Client: A tryptophan from one of the target's helices lies in this site, with acidic side chains nearby. How should a nanobody meet it?
The target, an Activator of Hsp90 ATPase-like protein from Gillisia: MKVLKFSTEINATREKVWEVLWDEESYKKWIKPFSNGDLKTISDWKEGASITFMDSKGNGMQSKINKMSPPETMVFQHLKEIKNGEVQPSTPETKKWEGALESYNLTEKNAITSLLVKMDTSKEHEDFFNESFPKALKIVKDLAEEN
The starting nanobody: QVQLQESGGGLVQAGGSLRLSCAASERTSNLYYMGWFRQGPGKEREFAAAIRQDRNFAYYADSVKGRFTISRDNDKNTVYLQMNSLKPDDTAVYYCAAQTRKEGGNFRDPSGFNYWGQGTQVTVSS

In silico complex, binder last:
């Protein structure tokens, strides 16, 4: 797998950006480039807890919150696919990406937040994420810079 | 109406520790933020720490980060502030506060909080 990196500069505090990223209502808005806005999360929101990303059709990802240090760092580790509400067994194909990390890092200087996203990605999905993440991060920026 | 009652204040020497408690009259999971503000002698009330109830997101003022830890126990409707490595500059009345509406990143401003405790004195001697 290759690590893709995406970044943006946001005229808002880290706390505001963090809340935009992980609040249920704003989350649904900024993930639209990936899922048309119907992806939701199910988690206790604690470091080490499971987190499930799932659409209205029951398709998604079972993951782990590998690190959570508000408002600085969020790291997800993606573990298994979910289809029709059921966690899928590992296959030779899914083992190629199982354990992939997705991280969000926030630093703040002079009232500007730098958001850095790193994502372990297979070659087949690079174009999708290279197109989708910049759109998603623009939505994050616009939401965080609103009153 | 939410009623908040602080406890755990007192006199402590520099370098010492105290744990403040804030008991709420209603389940804390019905609130978006609970936090601690403090007011030193001749100073305005300032943000110390806050926690988002449904996400376990804890936030701190720079002056206390690494020394203070906010946590919650929803079974007891209580929020705690563990204060370590205390300094004379930490001397203040500490107020528990609660916010019933989502303000998205505005928990640092006292005006965004609807409910307040009466305060507990923390005095740190050199």
């Amino acid at each position: 797998m290759k690590v893709l990196k995406f970044s943006t500069e946001i005229n808002a505090t880290r706390e505001k950006v963090w809340e935009v990223l992980w609040d249920e209502e704003s989350y649904k808005k900024w993930i639209k480039p990936f899922s048309n806005g119907d992806l939701k999360t199910i988690s206790d929101w604690k470091e080490g807890a499971s987190i499930t990303f799932m659409d209205s059709k029951g398709n998604g990802m079972q993951s782990k919150i590998n690190k959570m240090s508000p408002p600085e760092t969020m790291v997800f580790q993606h573990l298994k696919e979910i289809k029709n509400g059921e966690v899928q067994p590992s296959t030779p194909e899914t083992k190629k990406w199982e354990g992939a990390l997705e991280s969000y890092n926030l630093t703040e200087k002079n009232a500007i937040t730098s958001l850095l996203v790193k994502m372990d990605t297979s070659k087949e999905h690079e174009d999708f994420f290279n197109e989708s993440f910049p759109k998603a991060l623009k939505i994050v920026k616009d939401l965080a810079e609103e009153n | 109406q939410v009623q908040l009652q602080e406890s755990g204040g007192g006199l402590v020497q520099a370098g010492g520790s105290l744990r403040l408690s804030c008991a709420a009259s209603e389940r804390t999971s019905n609130l978006y933020y609970m936090g601690w503000f403090r007011q030193g002698p001749g100073k305005e009330r300032e943000f110390a720490a806050a926690i988002r109830q449904d996400r376990n997101f804890a936030y701190y003022a720079d002056s206390v980060k690494g020394r203070f830890t906010i946590s919650r126990d929803n079974d007891k409707n209580t929020v705690y502030l563990q204060m370590n490595s205390l300094k004379p500059d930490d001397t203040a009345v500490y107020y528990c506060a609660a916010q019933t509406r989502k303000e998205g990143g505005n928990f640092r401003d006292p005006s965004g909080f609807n409910y307040w405790g009466q305060g507990t004195q923390v005095t740190v001697s050199s």

Consultant: That is target W18, contacted by binder F57 and Y59. Numbering is sequential along each chain, not an antibody scheme. All structures and binding effects here are computed, not measured.

Client: My colleague thinks F to E at position 57, Y to N at position 59 and G to F at position 105 weaken binding. Is that true?

Consultant: Yes, predicted binding is far poorer. In CDR2, F57 lies against target W18, W22, W45, M68 and P70, while Y59 hydrogen-bonds to target E19. The variant has no reliable pose, plausibly because polar replacements suit this hydrophobic patch badly.

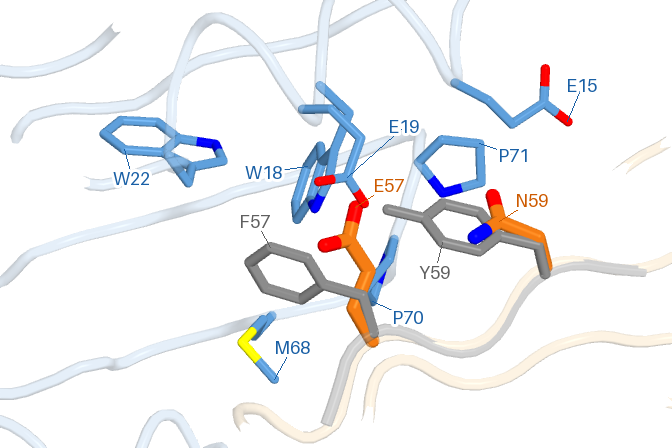
Positions 57 (F to E) and 59 (Y to N) overlaid on the parent pose, old side chains gray, new orange, and target residues including W18, E19 and W22 blue. These views use one predicted model apiece and draw its polar contacts as dashes; the text counts only contacts that most of the models share.

Client: Would R to P at position 52, D to L at position 54 and F to I at position 57 outcompete the parent sequence?

Consultant: No, the variant is predicted to lose badly. It gives up R52's salt bridges to target E19 and D23, along with the ring at 57, and finds no convincing placement.

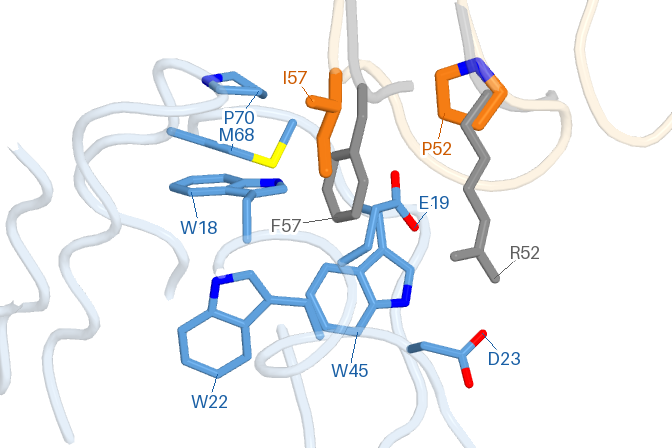
Positions 57 (F to I) and 52 (R to P) overlaid near target W18, E19 and D23.

Client: Do D to S at position 54 and Y to F at position 59 make a better binder?

Consultant: No, a worse one in the predictions. F59 still contacts target W18 but lacks the hydroxyl that bonds to E19. That seems the likelier cause, since binder D54 only grazes the target.

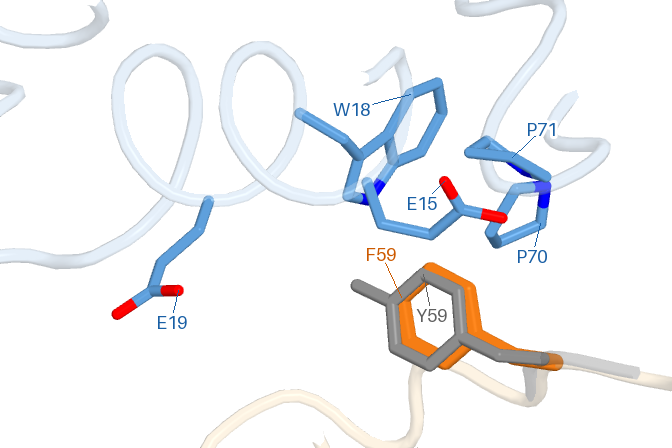
Position 59 (Y to F) with target W18, E19 and P71.

Client: Is my colleague right that R to Y at position 52, G to E at position 104 and R to I at position 108 bind more poorly?

Consultant: Yes, far more poorly by prediction, with no dependable pose. The arginines' salt bridges go, including R108's to target E15, and the added glutamate may be repelled by this acidic surface.

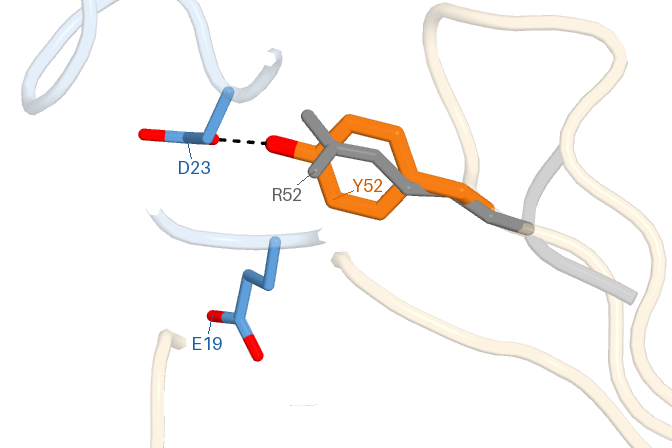
Position 52 (R to Y) with target E19 and D23.

Client: Would G to P at position 104, N to D at position 106 and F to P at position 107 beat the parent sequence?

Consultant: Yes, predictions say so, and these CDR3 mutations carry forward. P104 trades a backbone hydrogen bond to target K16 for packing against E19, V20 and D23. D106 gains a hydrogen bond to target T13, and P107 keeps contact with E15. The prolines may stiffen the loop, although binder K102 loses its salt bridge.

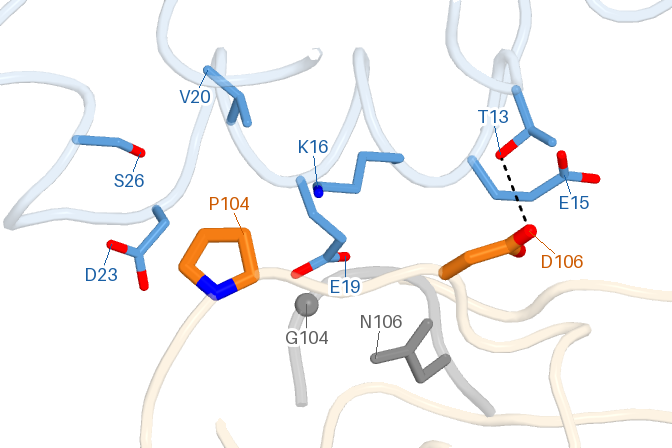
Positions 104 (G to P) and 106 (N to D) with target T13, V20 and D23.

Client: Do R to S at position 55, N to T at position 56 and G to N at position 105 improve the binder?

Consultant: No, it is predicted to be much worse, without a trustworthy pose. R55 bonds to the backbone of target W22 and rests on W45; serine is probably too short for that.

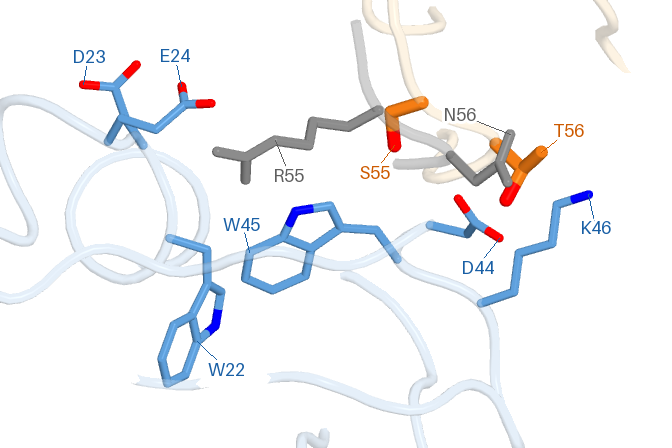
Positions 56 (N to T) and 55 (R to S) overlaid near target W22, W45 and K46.

Client: My colleague expects poorer binding from R to L at position 52, Q to S at position 53 and R to L at position 108. Your opinion?

Consultant: The predictions agree: far poorer, with no settled pose. Binder Q53 has no lasting contact, but leucines cannot replace the arginines' salt bridges to target E19, D23, E15 and E108.

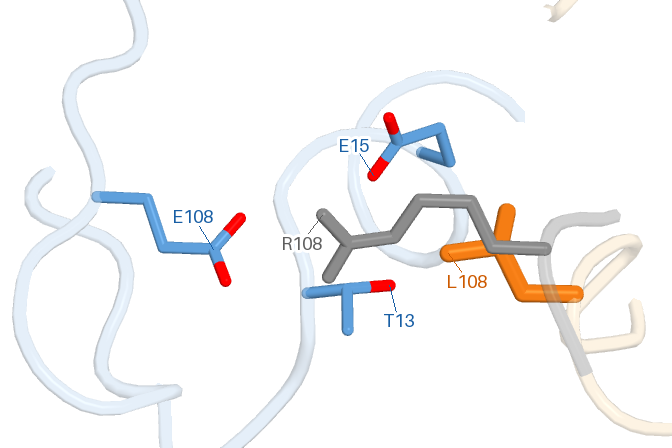
Binder position 108 (R to L) with target T13, E15 and E108.

Client: Would R to E at position 52, G to K at position 105 and R to I at position 108 outcompete the parent sequence?

Consultant: No, a heavy loss is predicted, and the pose is uncertain. Glutamate at 52 would face target E19 and D23 with their own charge, and the added lysine evidently does not compensate.

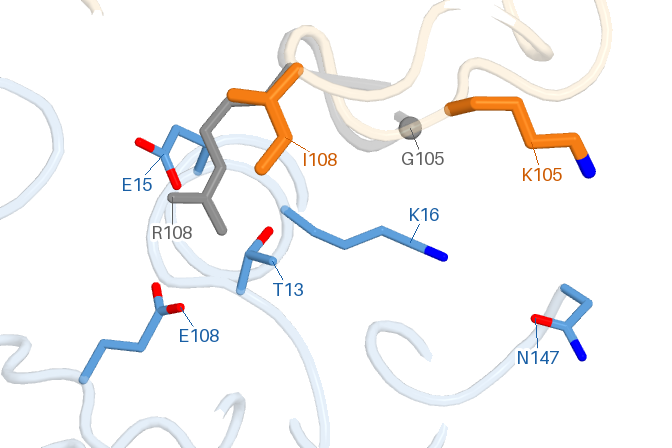
Positions 108 (R to I) and 105 (G to K) overlaid near target E15 and K16.

Client: Do Y to H at position 32 and F to H at position 57 help?

Consultant: No, the modelled binder is far worse and cannot be placed reliably. Y32, in CDR1, hydrogen-bonds to target D23. At 57, histidine keeps a ring, but one perhaps too polar for the tryptophan patch.

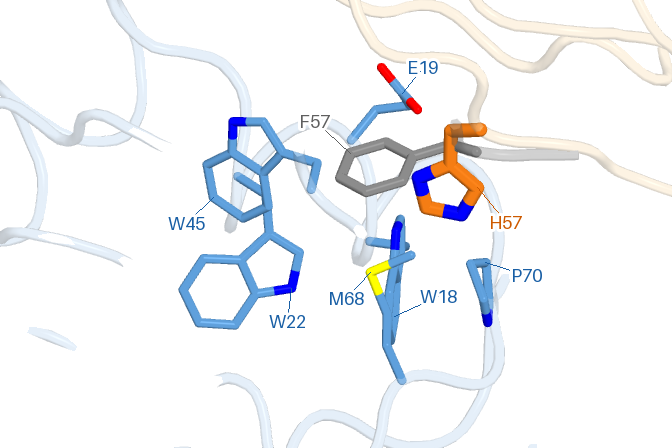
Position 57 (F to H) overlaid near target W18, W22 and W45.

Client: Do R to N at position 52, Y to I at position 59 and P to E at position 104 weaken binding, as my colleague suspects?

Consultant: Yes, greatly, in the predictions, and no clear pose emerges. All three original residues touch target E19, which would lose a salt bridge and a hydrogen bond and gain an acidic neighbour.

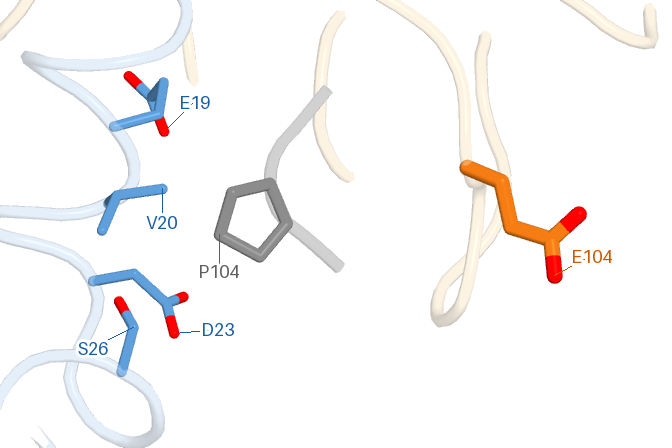
Position 104 (P to E) overlaid near target E19, V20 and D23.

Client: Would Y to D at position 32, R to E at position 55 and R to G at position 108 win against the parent sequence?

Consultant: No, they are expected to lose by far, with no credible pose. Each makes the binder more negative, and D32 would sit near target D23, so repulsion is plausible.

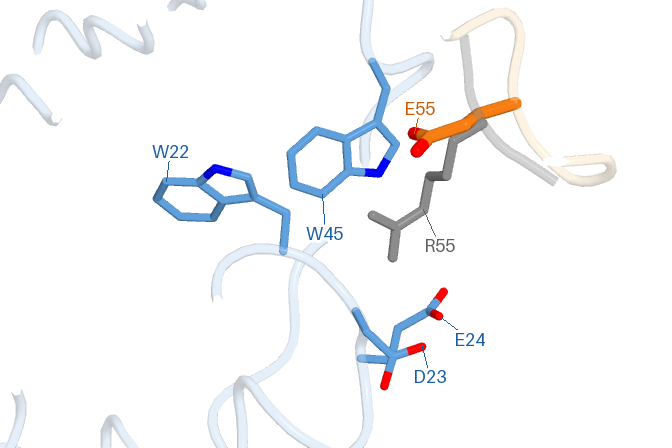
Position 55 (R to E) overlaid near target W22, D23 and E24.

Client: Do R to K at position 55, Y to D at position 59 and G to A at position 105 make a better binder?

Consultant: No, a much worse one is predicted, with no firm placement. Lysine preserves the charge at 55, but aspartate removes the ring from target W18 and brings an acid near E15 and E19, which I suspect matters more.

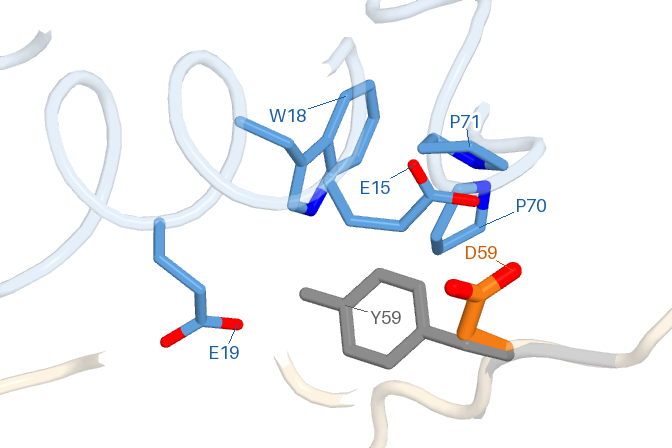
Position 59 (Y to D) overlaid near target E15, W18 and E19.

Client: My colleague thinks Y to K at position 32, Q to R at position 99 and G to A at position 105 bind more poorly. True?

Consultant: No, predicted binding is stronger, and this becomes the parent sequence. Position 32 exchanges its hydrogen bond to target D23 for a salt bridge, and framework K65 now pairs with target E72. R99 makes no stable contact and A105 only brushes the target, so their contributions are unclear.

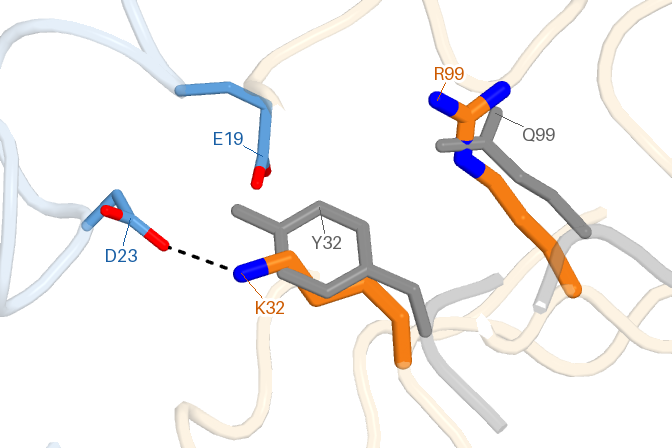
Positions 32 (Y to K) and 99 (Q to R) with target E19 and D23.

Client: Would N to G at position 56, P to T at position 104 and D to L at position 106 outcompete it?

Consultant: No, the variant is predicted to fall far behind. T104 and L106 both engage target K16, apparently too little to replace the proline's packing, D106's bond to target T13 and N56's bond to the backbone of target D44.

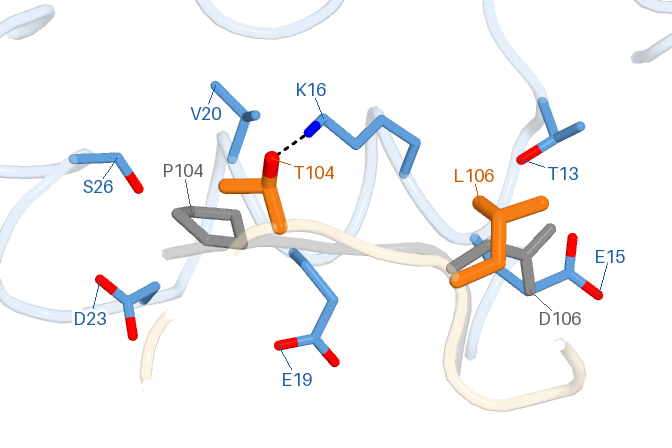
Positions 104 (P to T) and 106 (D to L) with target T13, K16 and V20.

Client: Do N to D at position 56 and R to S at position 108 improve the binder?

Consultant: Yes, by prediction, and both are kept. The local contacts do not explain it: D56 hardly touches the target, and S108 contacts target E15 without the salt bridge. However, binder R52 and R55 both gain salt bridges to target E24, perhaps through a shift in CDR2.

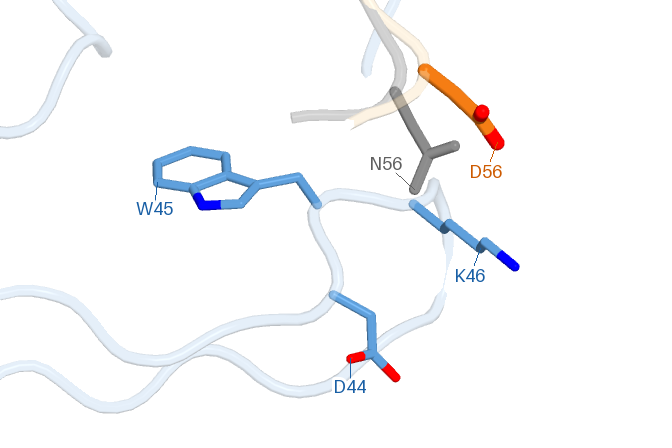
Position 56 (N to D) with target D44, W45 and K46.

Client: Is my colleague right to expect weaker binding from K to R at position 32, Y to T at position 33 and D to N at position 56?

Consultant: Yes, it is computed to be weaker. R32 reaches target E19 as well as D23, and N56 regains its backbone bond. But T33 loses the tyrosine's packing and hydrogen bond to target E19, and binder R52 releases target E24, which may outweigh those gains.

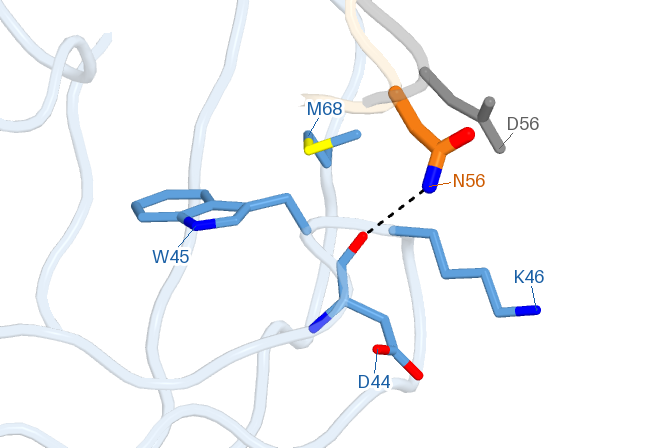
Position 56 (D to N) with target D44, K46 and M68.

Client: Would R to T at position 55 and D to L at position 56 beat the parent sequence?

Consultant: No, predictions put it far behind. T55 still touches target W45 but loses the bonds to W22 and E24, and L56 finds no partner. Binder R52 also loses target E24, so packing alone seems insufficient here.

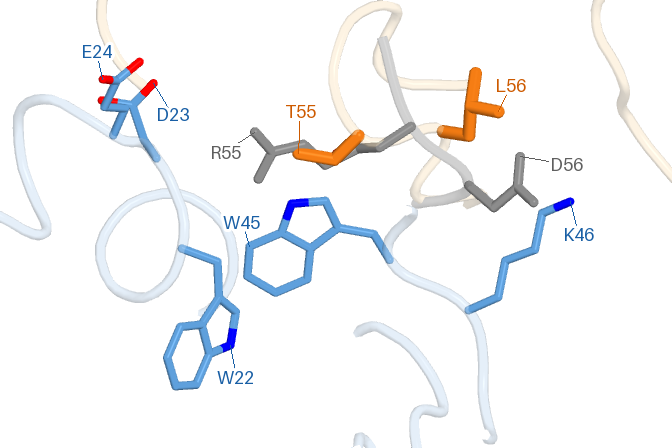
Positions 55 (R to T) and 56 (D to L) with target W22, E24 and W45.

Client: Do D to Q at position 56 and P to N at position 107 make a better binder?

Consultant: No, the predicted result is far worse. Q56 gains packing against target W45 and K46, but N107 draws away from E15 and E19, and binder S108 loses target E15. Without the proline, CDR3 may be less well ordered.

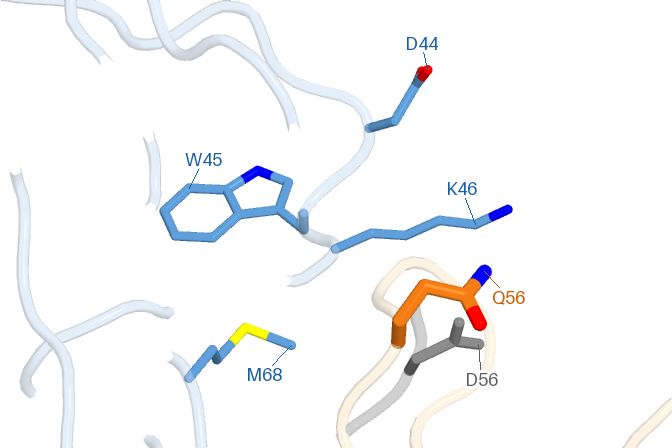
Position 56 (D to Q) with target W45 and K46.

Client: Which design is best overall, and what does this target want?

Consultant: The parent sequence carrying K32, D56, R99, P104, A105, D106, P107 and S108 has a confident modelled interface and is predicted to bind far better than the start.
Its sequence: QVQLQESGGGLVQAGGSLRLSCAASERTSNLKYMGWFRQGPGKEREFAAAIRQDRDFAYYADSVKGRFTISRDNDKNTVYLQMNSLKPDDTAVYYCAARTRKEPADPSDPSGFNYWGQGTQVTVSS

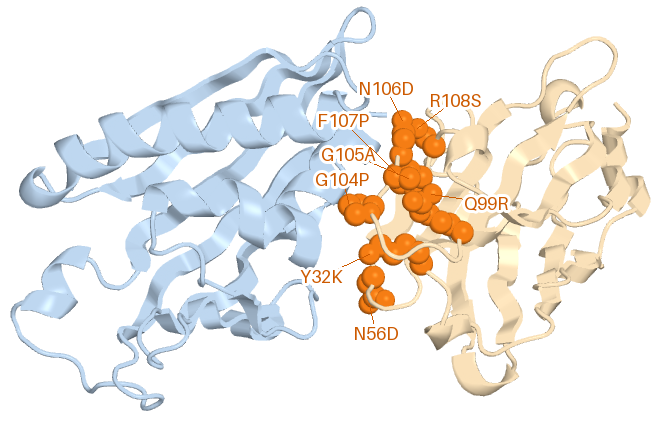
The final complex, target pale blue and binder pale orange, with mutated side chains as orange spheres.

Consultant: Mutations came in groups, so individual roles are inferred. The predictions favor binder F57 on the patch around target W18, W22 and W45, with tyrosines at 33 and 59 hydrogen-bonding to target E19. They favor positive side chains, K32, R52 and R55, facing the target's acidic E19, D23 and E24. In CDR3 they favor prolines at 104 and 107 against the helix, with D106 bonding to target T13; binder 108 can do without arginine. They disfavor polar replacements at 57, removing the tyrosine hydroxyls or the CDR2 arginines, and placing acids directly opposite target E19 and D23.